A tryptophan, exposed among helices beside a phenylalanine and several basic side chains, marks this site on a type III secretion protein from Halomonadaceae. The binder is a nanobody. Nothing here is measured: structures and outcomes alike are computed predictions.

The target sequence is: MNAPDQDACELLHRLGHLHLKGGNPQRALVLLLLASKMFPEHPGLLHTLIDAFIATGQTQRALNAIDALARTQIAPAHLELLRSKALWADGDITSARGHFNRYLDQRGES

The starting nanobody is: EVQLVESGGGVVQPGGSLRLSCAASGFTSSNPFMYWYRQAAGIERELIASILSDDDIRYVDSVKGRFTISRDNSENTMYLQMNSLRAEDTGLYYCARINWGLFITDDLDEYWGQGTLVTVSS

Predicted structure:
């Protein structure tokens, strides 16, 4: 990917992130999906996209994206955090609590 | 202003009981994750109990059957009833409210009390 494509993807990612913060998750998702078509491996993009799926109620898409992220070098504790948030949004409160408590255990008290 | 304030610590003999309280104020109504931690001298803080609902309460093995966590949602207060206390239960007891940040990549949203001291000695 050349520099202009990286700049465009970075801008779309940043705009998507800002729309999420501003409470516009549907607009954020459009921008983040466009960014993922340009440079699907852009750092942090998949994390922001997962938040957008959760915020728009597309929790199965969030879980699928988390499974894809699990095949990368992500820390196992971070996967627990991601699963907790997605499952909570999906209404599986019991599983979400289990994953969150596992995250807290894995990060430890130090 | 967001605050957690612990109370109820003190000095007791082995086999005794204490009831700790954690009063929470300034929080929004949607954060379910409440925890008790303790810290003995020279040791890192350890999680000892958590409550997410009356039906989802968890304890570490060392306190199961002796400690009971509960809460009073009308008072926004969490309790830890500690029975059959042992010397190894001595430490500073913290309540905590811990949840996700706004984004997955943010730091967790953590609030801790200042702690209440429990001393178990003859």
């Amino acid at each position: 990917m050349n520099a202009p494509d990286q700049d465009a993807c970075e801008l779309l990612h940043r705009l998507g992130h800002l729309h999420l913060k501003g409470g516009n998750p549907q607009r954020a998702l459009v921008l983040l999906l466009l960014a993922s078509k340009m440079f699907p491996e852009h750092p942090g993009l998949l994390h922001t996209l997962i938040d957008a799926f959760i915020a728009t109620g597309q929790t199965q898409r969030a879980l699928n994206a988390i499974d894809a992220l699990a095949r990368t070098q992500i820390a196992p504790a971070h996967l627990e955090l991601l699963r907790s948030k997605a499952l909570w949004a999906d209404g599986d409160i019991t599983s979400a609590r289990g994953h969150f408590n596992r995250y807290l255990d894995q990060r430890g008290e130090s | 202003e967001v605050q957690l304030v612990e109370s109820g610590g003190g000095v007791v003999q082995p086999g005794g009981s204490l009831r700790l309280s954690c009063a929470a104020s300034g929080f929004t109504s949607s954060n379910p994750f409440m925890y008790w931690y303790r810290q003995a001298a020279g040791i890192e803080r350890e999680l000892i109990a958590s409550i997410l609902s009356d039906d989802d309460i968890r304890y570490v093995d060392s306190v199961k059957g002796r400690f009971t966590i509960s809460r009073d949602n009308s008072e926004n207060t969490m309790y830890l009833q500690m029975n059959s206390l042992r010397a190894e239960d001595t430490g500073l007891y913290y309540c905590a409210r811990i949840n996700w940040g706004l984004f997955i990549t943010d730091d967790l949203d953590e609030y801790w009390g200042q702690g209440t001291l429990v001393t178990v000695s003859s």

Numbering runs sequentially along each chain, without an antibody scheme. Each candidate makes replacements in the template, the best nanobody so far.

Assume L to I at position 52 is introduced. Is binding predicted to drop? Yes, it is. This CDR2 leucine rests against target R97. Isoleucine branches nearer the backbone and may fit less well, though the candidate has no reliable pose to confirm it.

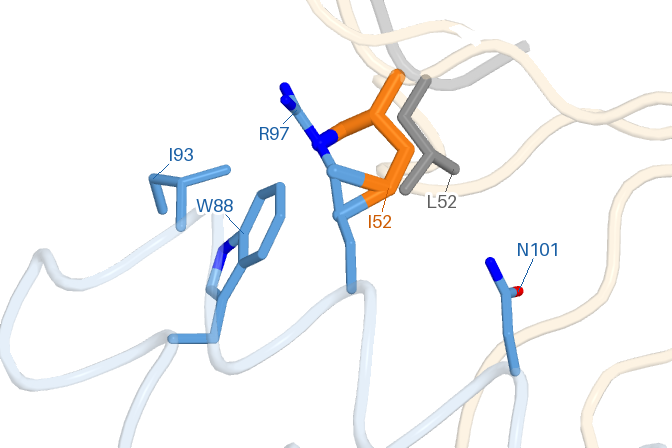
L to I at position 52, with the old side chain gray, the new one orange, and target W88, I93, R97 and N101 blue. Only one of the repeated predictions is pictured each time, with dashes for its possible hydrogen bonds; some don't hold up in repeat predictions, and the text doesn't count them.

Say we put W to F at position 100 into the binder. Gain, loss, or no real change? A predicted loss. The CDR3 tryptophan touches target L81, S84, K85, W88 and F100. A smaller ring may cover that patch less well in this template, but its placement is uncertain.

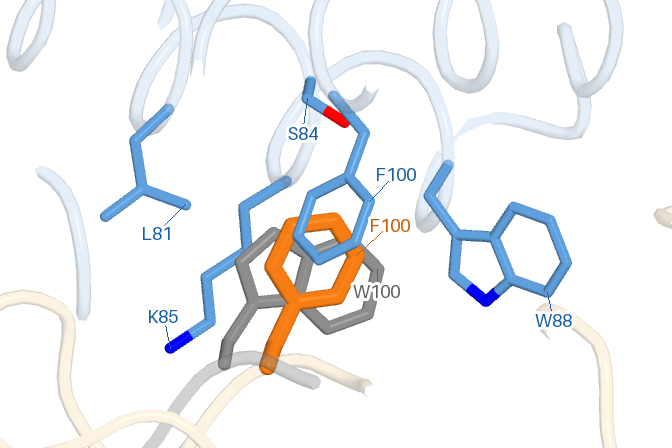
W to F at position 100, with target L81, S84, K85, W88 and F100.

Does L to D at position 52 enhance predicted affinity? No, it diminishes it. Aspartate could in principle pair with target R97, yet no convincing pose emerges. Together with the isoleucine result, this suggests that leucine's shape and greasy surface both suit the arginine's stem.

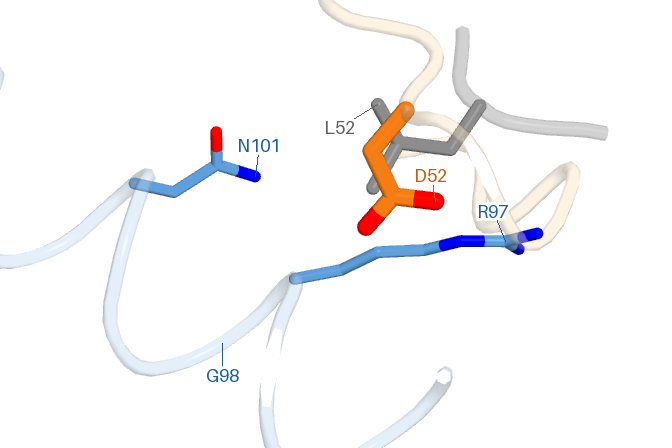
L to D at position 52, laid onto the template's pose beside target R97 and N101.

Would a candidate with S to D at position 50, S to R at 53, L to R at 108 and E to M at 110 outcompete the template? No, it is predicted to lose badly. The serines contribute little contact, but binder L108 meets target F100, Y103 and R107, and binder E110 forms a salt bridge with that arginine. Removing the acid and adding a positive charge nearby could hurt, although the pose is unresolved and no replacement is isolated.

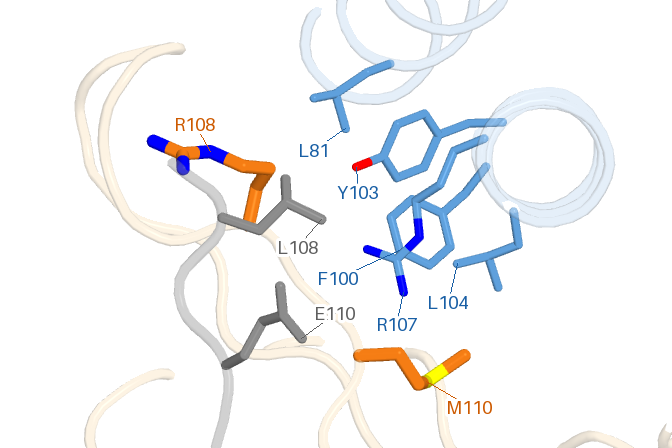
L to R at position 108 and E to M at 110, with target F100, Y103 and R107.

Assume F to M at position 33, Y to K at 35, S to Y at 50 and E to D at 110 are introduced. Is binding predicted to drop? Yes. In CDR1, F33 lies against target W88, R97 and F100, while binder Y35 hydrogen-bonds to target N101. Losing both rings may matter, as may shortening the acid that reaches target R107, but no dependable structure separates these effects.

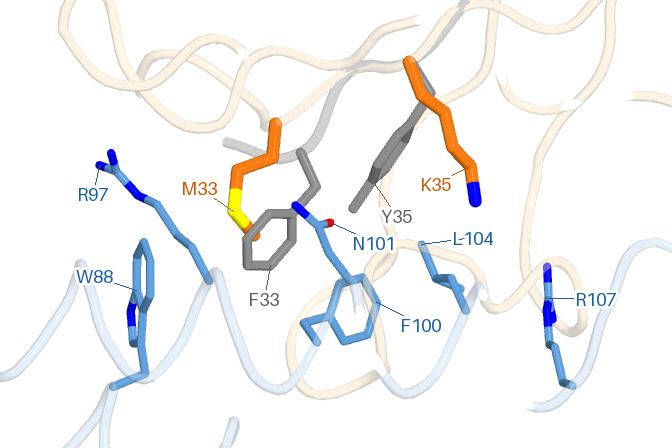
F to M at position 33 and Y to K at 35, overlaid on the template's pose near target W88, F100 and N101.

Say we engineer in I to F at position 98. Gain, loss, or no real change? A large predicted gain, and this becomes the template. The CDR3 isoleucine touches target F100 and L104, whereas phenylalanine reaches target L81 and F100, plausibly filling the hydrophobic patch better.

The pose also shifts. Binder Y37 gains a hydrogen bond to target R107, and binder L47 meets target L104. Binder Y35 trades its bond to target N101 for contact with target F100, while binder W100 leaves that ring and binder L102 loses its backbone bond to target K85.

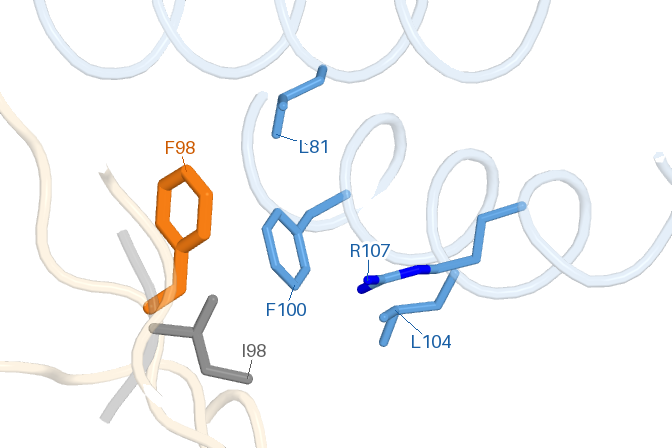
I to F at position 98, with target L81, F100 and L104.

Does combining D to E at position 56, R to Q at 58, F to Y at 98 and D to Y at 106 enhance predicted affinity? No, it falls sharply. In the template, D56 pairs with target R97, R58 touches target N101, and D106 engages target H17 and K21. Disturbing these polar contacts together may be responsible, but the new arrangement is unknown.

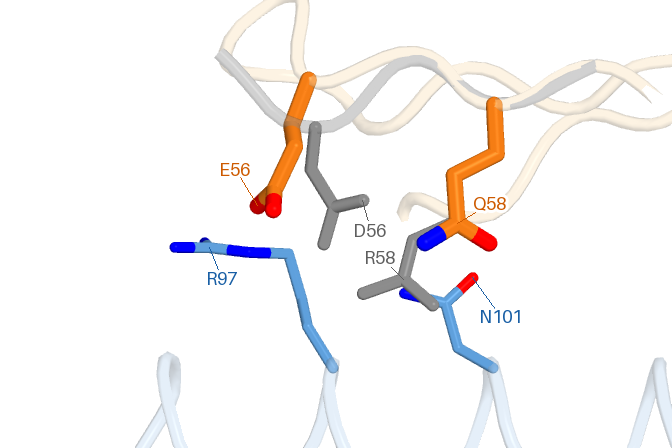
D to E at position 56 and R to Q at 58, laid onto the template's pose by target R97 and N101.

Would W to F at position 100 outcompete the present template? No, it is expected to lose. The new ring keeps target S84, K85 and W88 and adds target L81 and F100. However, the pose moves, separating binder Y37, L47 and L52 from target R107, L104 and F100, respectively. Those losses may outweigh the contacts gained.

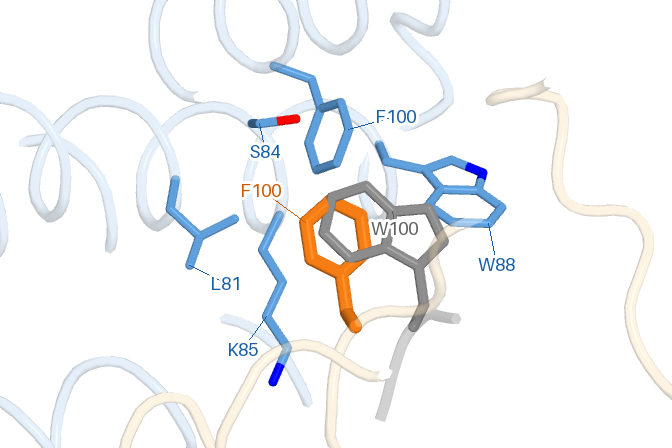
W to F at position 100, among target L81, S84, K85, W88 and F100.

Assume D to Y at position 109 is introduced. Is binding predicted to drop? No, it stays about level, and the template is kept. The CDR3 aspartate only grazes target K85, and tyrosine finds no lasting partner. Extra packing elsewhere brings no clear benefit.

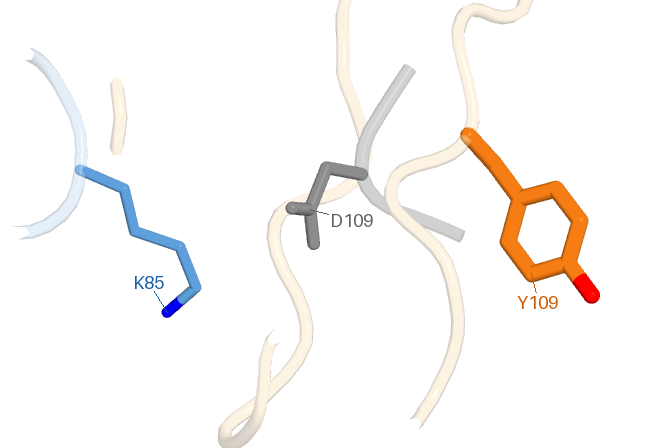
D to Y at position 109, with target K85.

Say we make R to Y at position 58. Gain, loss, or no real change? A large predicted loss, with no trustworthy pose. The CDR2 arginine lies against target N101. A rigid ring may fit poorly there, but that contact hardly explains so steep a fall.

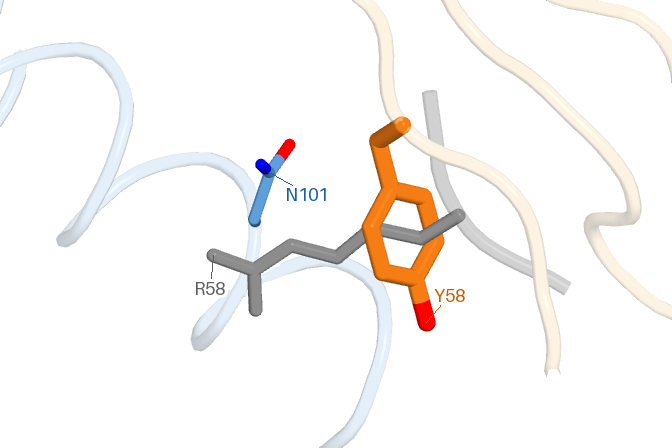
R to Y at position 58, with target N101.

Does combining N to D at position 31, W to F at 100, L to D at 102 and D to E at 109 enhance predicted affinity? No, it is diminished. Binder positions 31 and 109 remain peripheral, and D102 gains a backbone hydrogen bond to target K85. Binder Y37, L47 and L52 lose the same contacts as with the position 100 replacement alone, suggesting a shared cause.

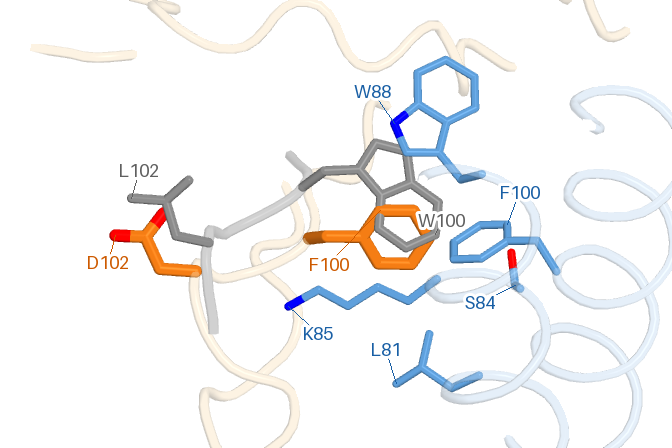
W to F at position 100 and L to D at 102, with target K85, W88 and F100.

Would W to F at position 100, L to N at 102, I to G at 104 and D to S at 106 together outcompete the template? Yes, they are predicted to, and all four carry forward. Binder F100 touches target K85, W88 and F100, while binder N102 has no stable partner. Position 104 gives up target H47, I50, D51 and L82 and now makes a backbone hydrogen bond to target K85, which binder F98 also reaches. Position 106 releases target H17 and K21.

Glycine's flexibility may let CDR3 settle around the lysine, though no replacement can take individual credit. Since phenylalanine at 100 loses on its own, the surrounding loop seems to matter.

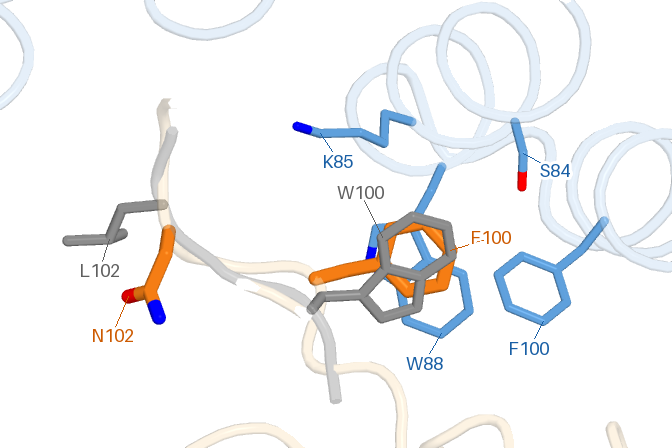
W to F at position 100 and L to N at 102, with target K85, W88 and F100.

Assume D to G at position 56 is introduced. Is binding predicted to drop? Yes, it is. Aspartate makes a salt bridge to target R97 and a hydrogen bond to target N101. Glycine merely brushes the arginine, so the missing carboxylate is the likely cause.

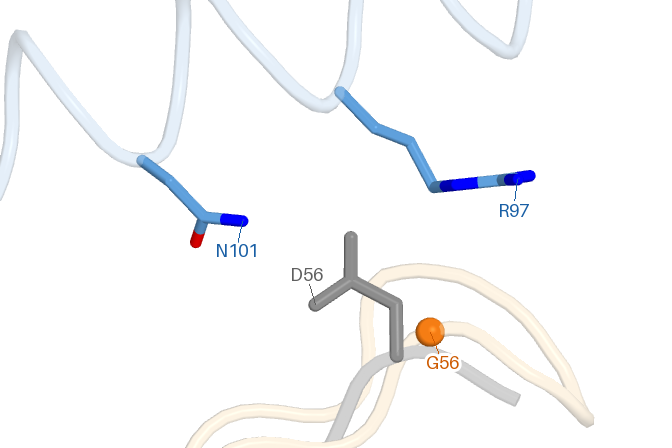
D to G at position 56, with target R97 and N101.

Say we combine F to Y at position 98, N to D at 102, F to L at 103 and S to R at 106. Gain, loss, or no real change? No real change is predicted, so the template stays. Tyrosine keeps target L81 and F100 but loses K85, and leucine keeps target I54 but loses A55. The other two make little or no contact. Apparently enough packing survives.

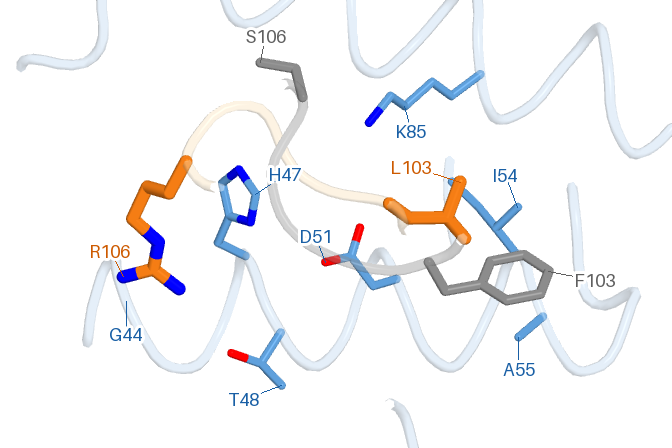
F to L at position 103 and S to R at 106, with target H47, I54, A55 and K85.

Does S to R at position 53 enhance predicted affinity? No, it is greatly diminished. This CDR2 serine now sits against target R97. Arginine would probably bring crowding and charge repulsion, though the candidate cannot be placed reliably.

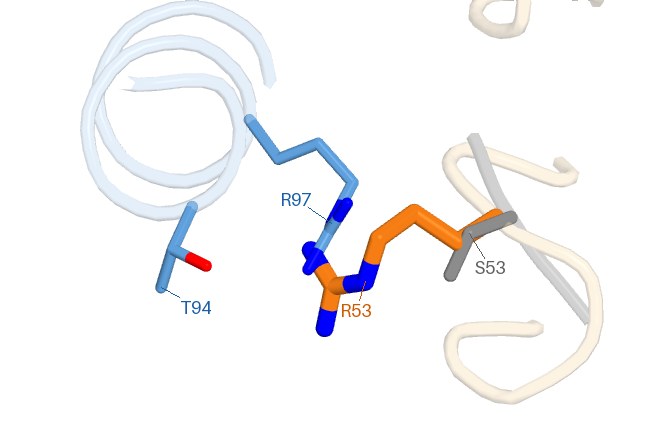
S to R at position 53, overlaid on the template's pose near target T94 and R97.

Would F to L at position 33, Y to R at 35, S to M at 53 and N to F at 102 outcompete the template? No, a heavy loss is predicted, without a settled pose. The CDR1 rings covering target W88, R97, F100 and L104 disappear, and position 53 grows beside target R97. Either could be costly, while binder N102 has no regular contact to lose.

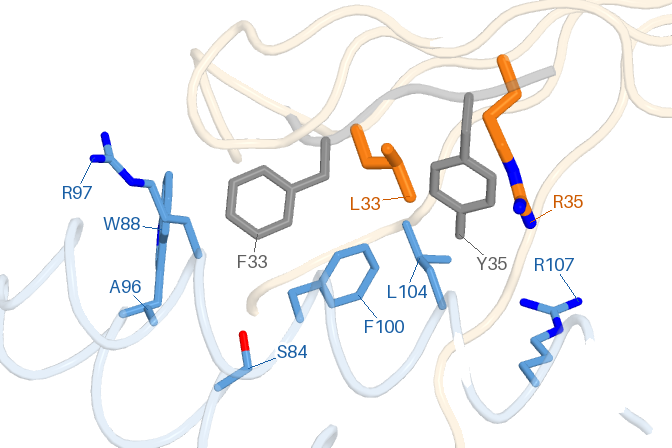
F to L at position 33 and Y to R at 35, with target W88, R97, F100 and L104.

Assume F to E at position 98 is introduced. Is binding predicted to drop? Yes, steeply. The ring lies among target L81, K85 and F100. The new geometry is uncertain, but burying a charge there probably costs more than pairing with the lysine could repay.

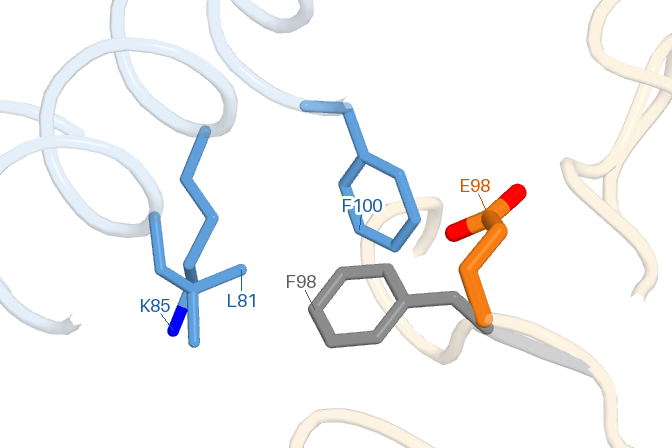
F to E at position 98, laid onto the template's pose with target L81, K85 and F100.

Say we combine F to Y at position 33, D to Q at 56, F to Q at 100 and D to W at 109. Gain, loss, or no real change? A large predicted loss. The candidate removes the acids paired with target R97 and K85, deletes one ring beside target W88 and adds a hydroxyl to another. With no credible pose, any of these may contribute.

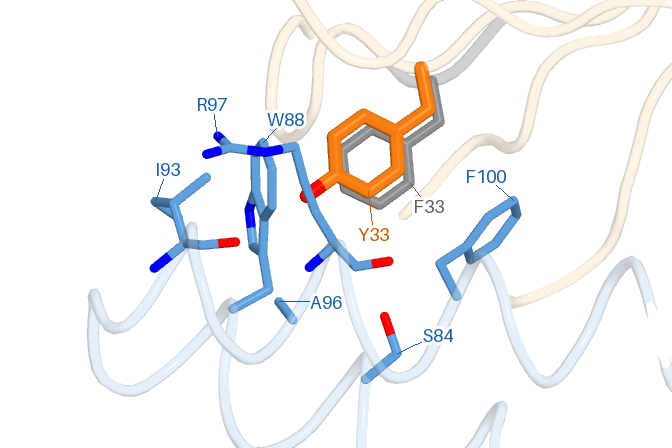
F to Y at position 33, overlaid on the template's pose with target W88, R97 and F100.

The best design overall carries I to F at position 98, W to F at 100, L to N at 102, I to G at 104 and D to S at 106. It is predicted to bind far better than the start, with moderate confidence in its interface.

Its sequence is: EVQLVESGGGVVQPGGSLRLSCAASGFTSSNPFMYWYRQAAGIERELIASILSDDDIRYVDSVKGRFTISRDNSENTMYLQMNSLRAEDTGLYYCARFNFGNFGTSDLDEYWGQGTLVTVSS

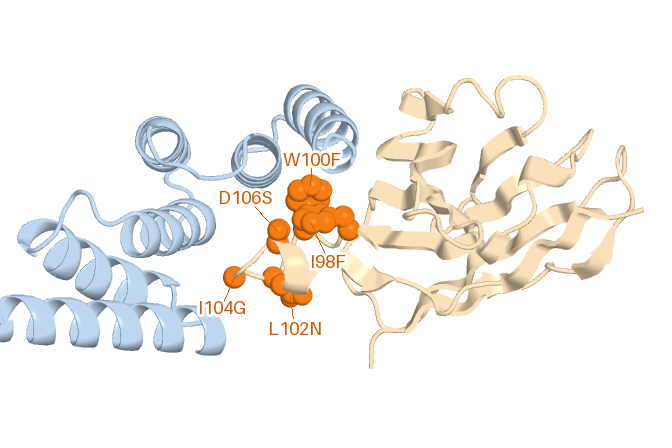
The final complex, with the target pale blue, the binder pale orange, and side chains that differ from the start as orange spheres.

The predictions favor aromatic side chains at binder positions 33, 35, 98 and 100, covering target L81, W88, F100 and L104, with the clearest case for phenylalanine at 98. Around them, binder acids at 56, 109 and 110 pair with target R97, K85 and R107, though only 56 is shown to matter by itself. In CDR2 they favor leucine at 52, a small residue at 53 and arginine at 58. Phenylalanine at binder position 100 is favored only alongside N102, G104 and S106. They argue against a charge at binder position 98, a bulky cation beside target R97, and stripping the rings from CDR1.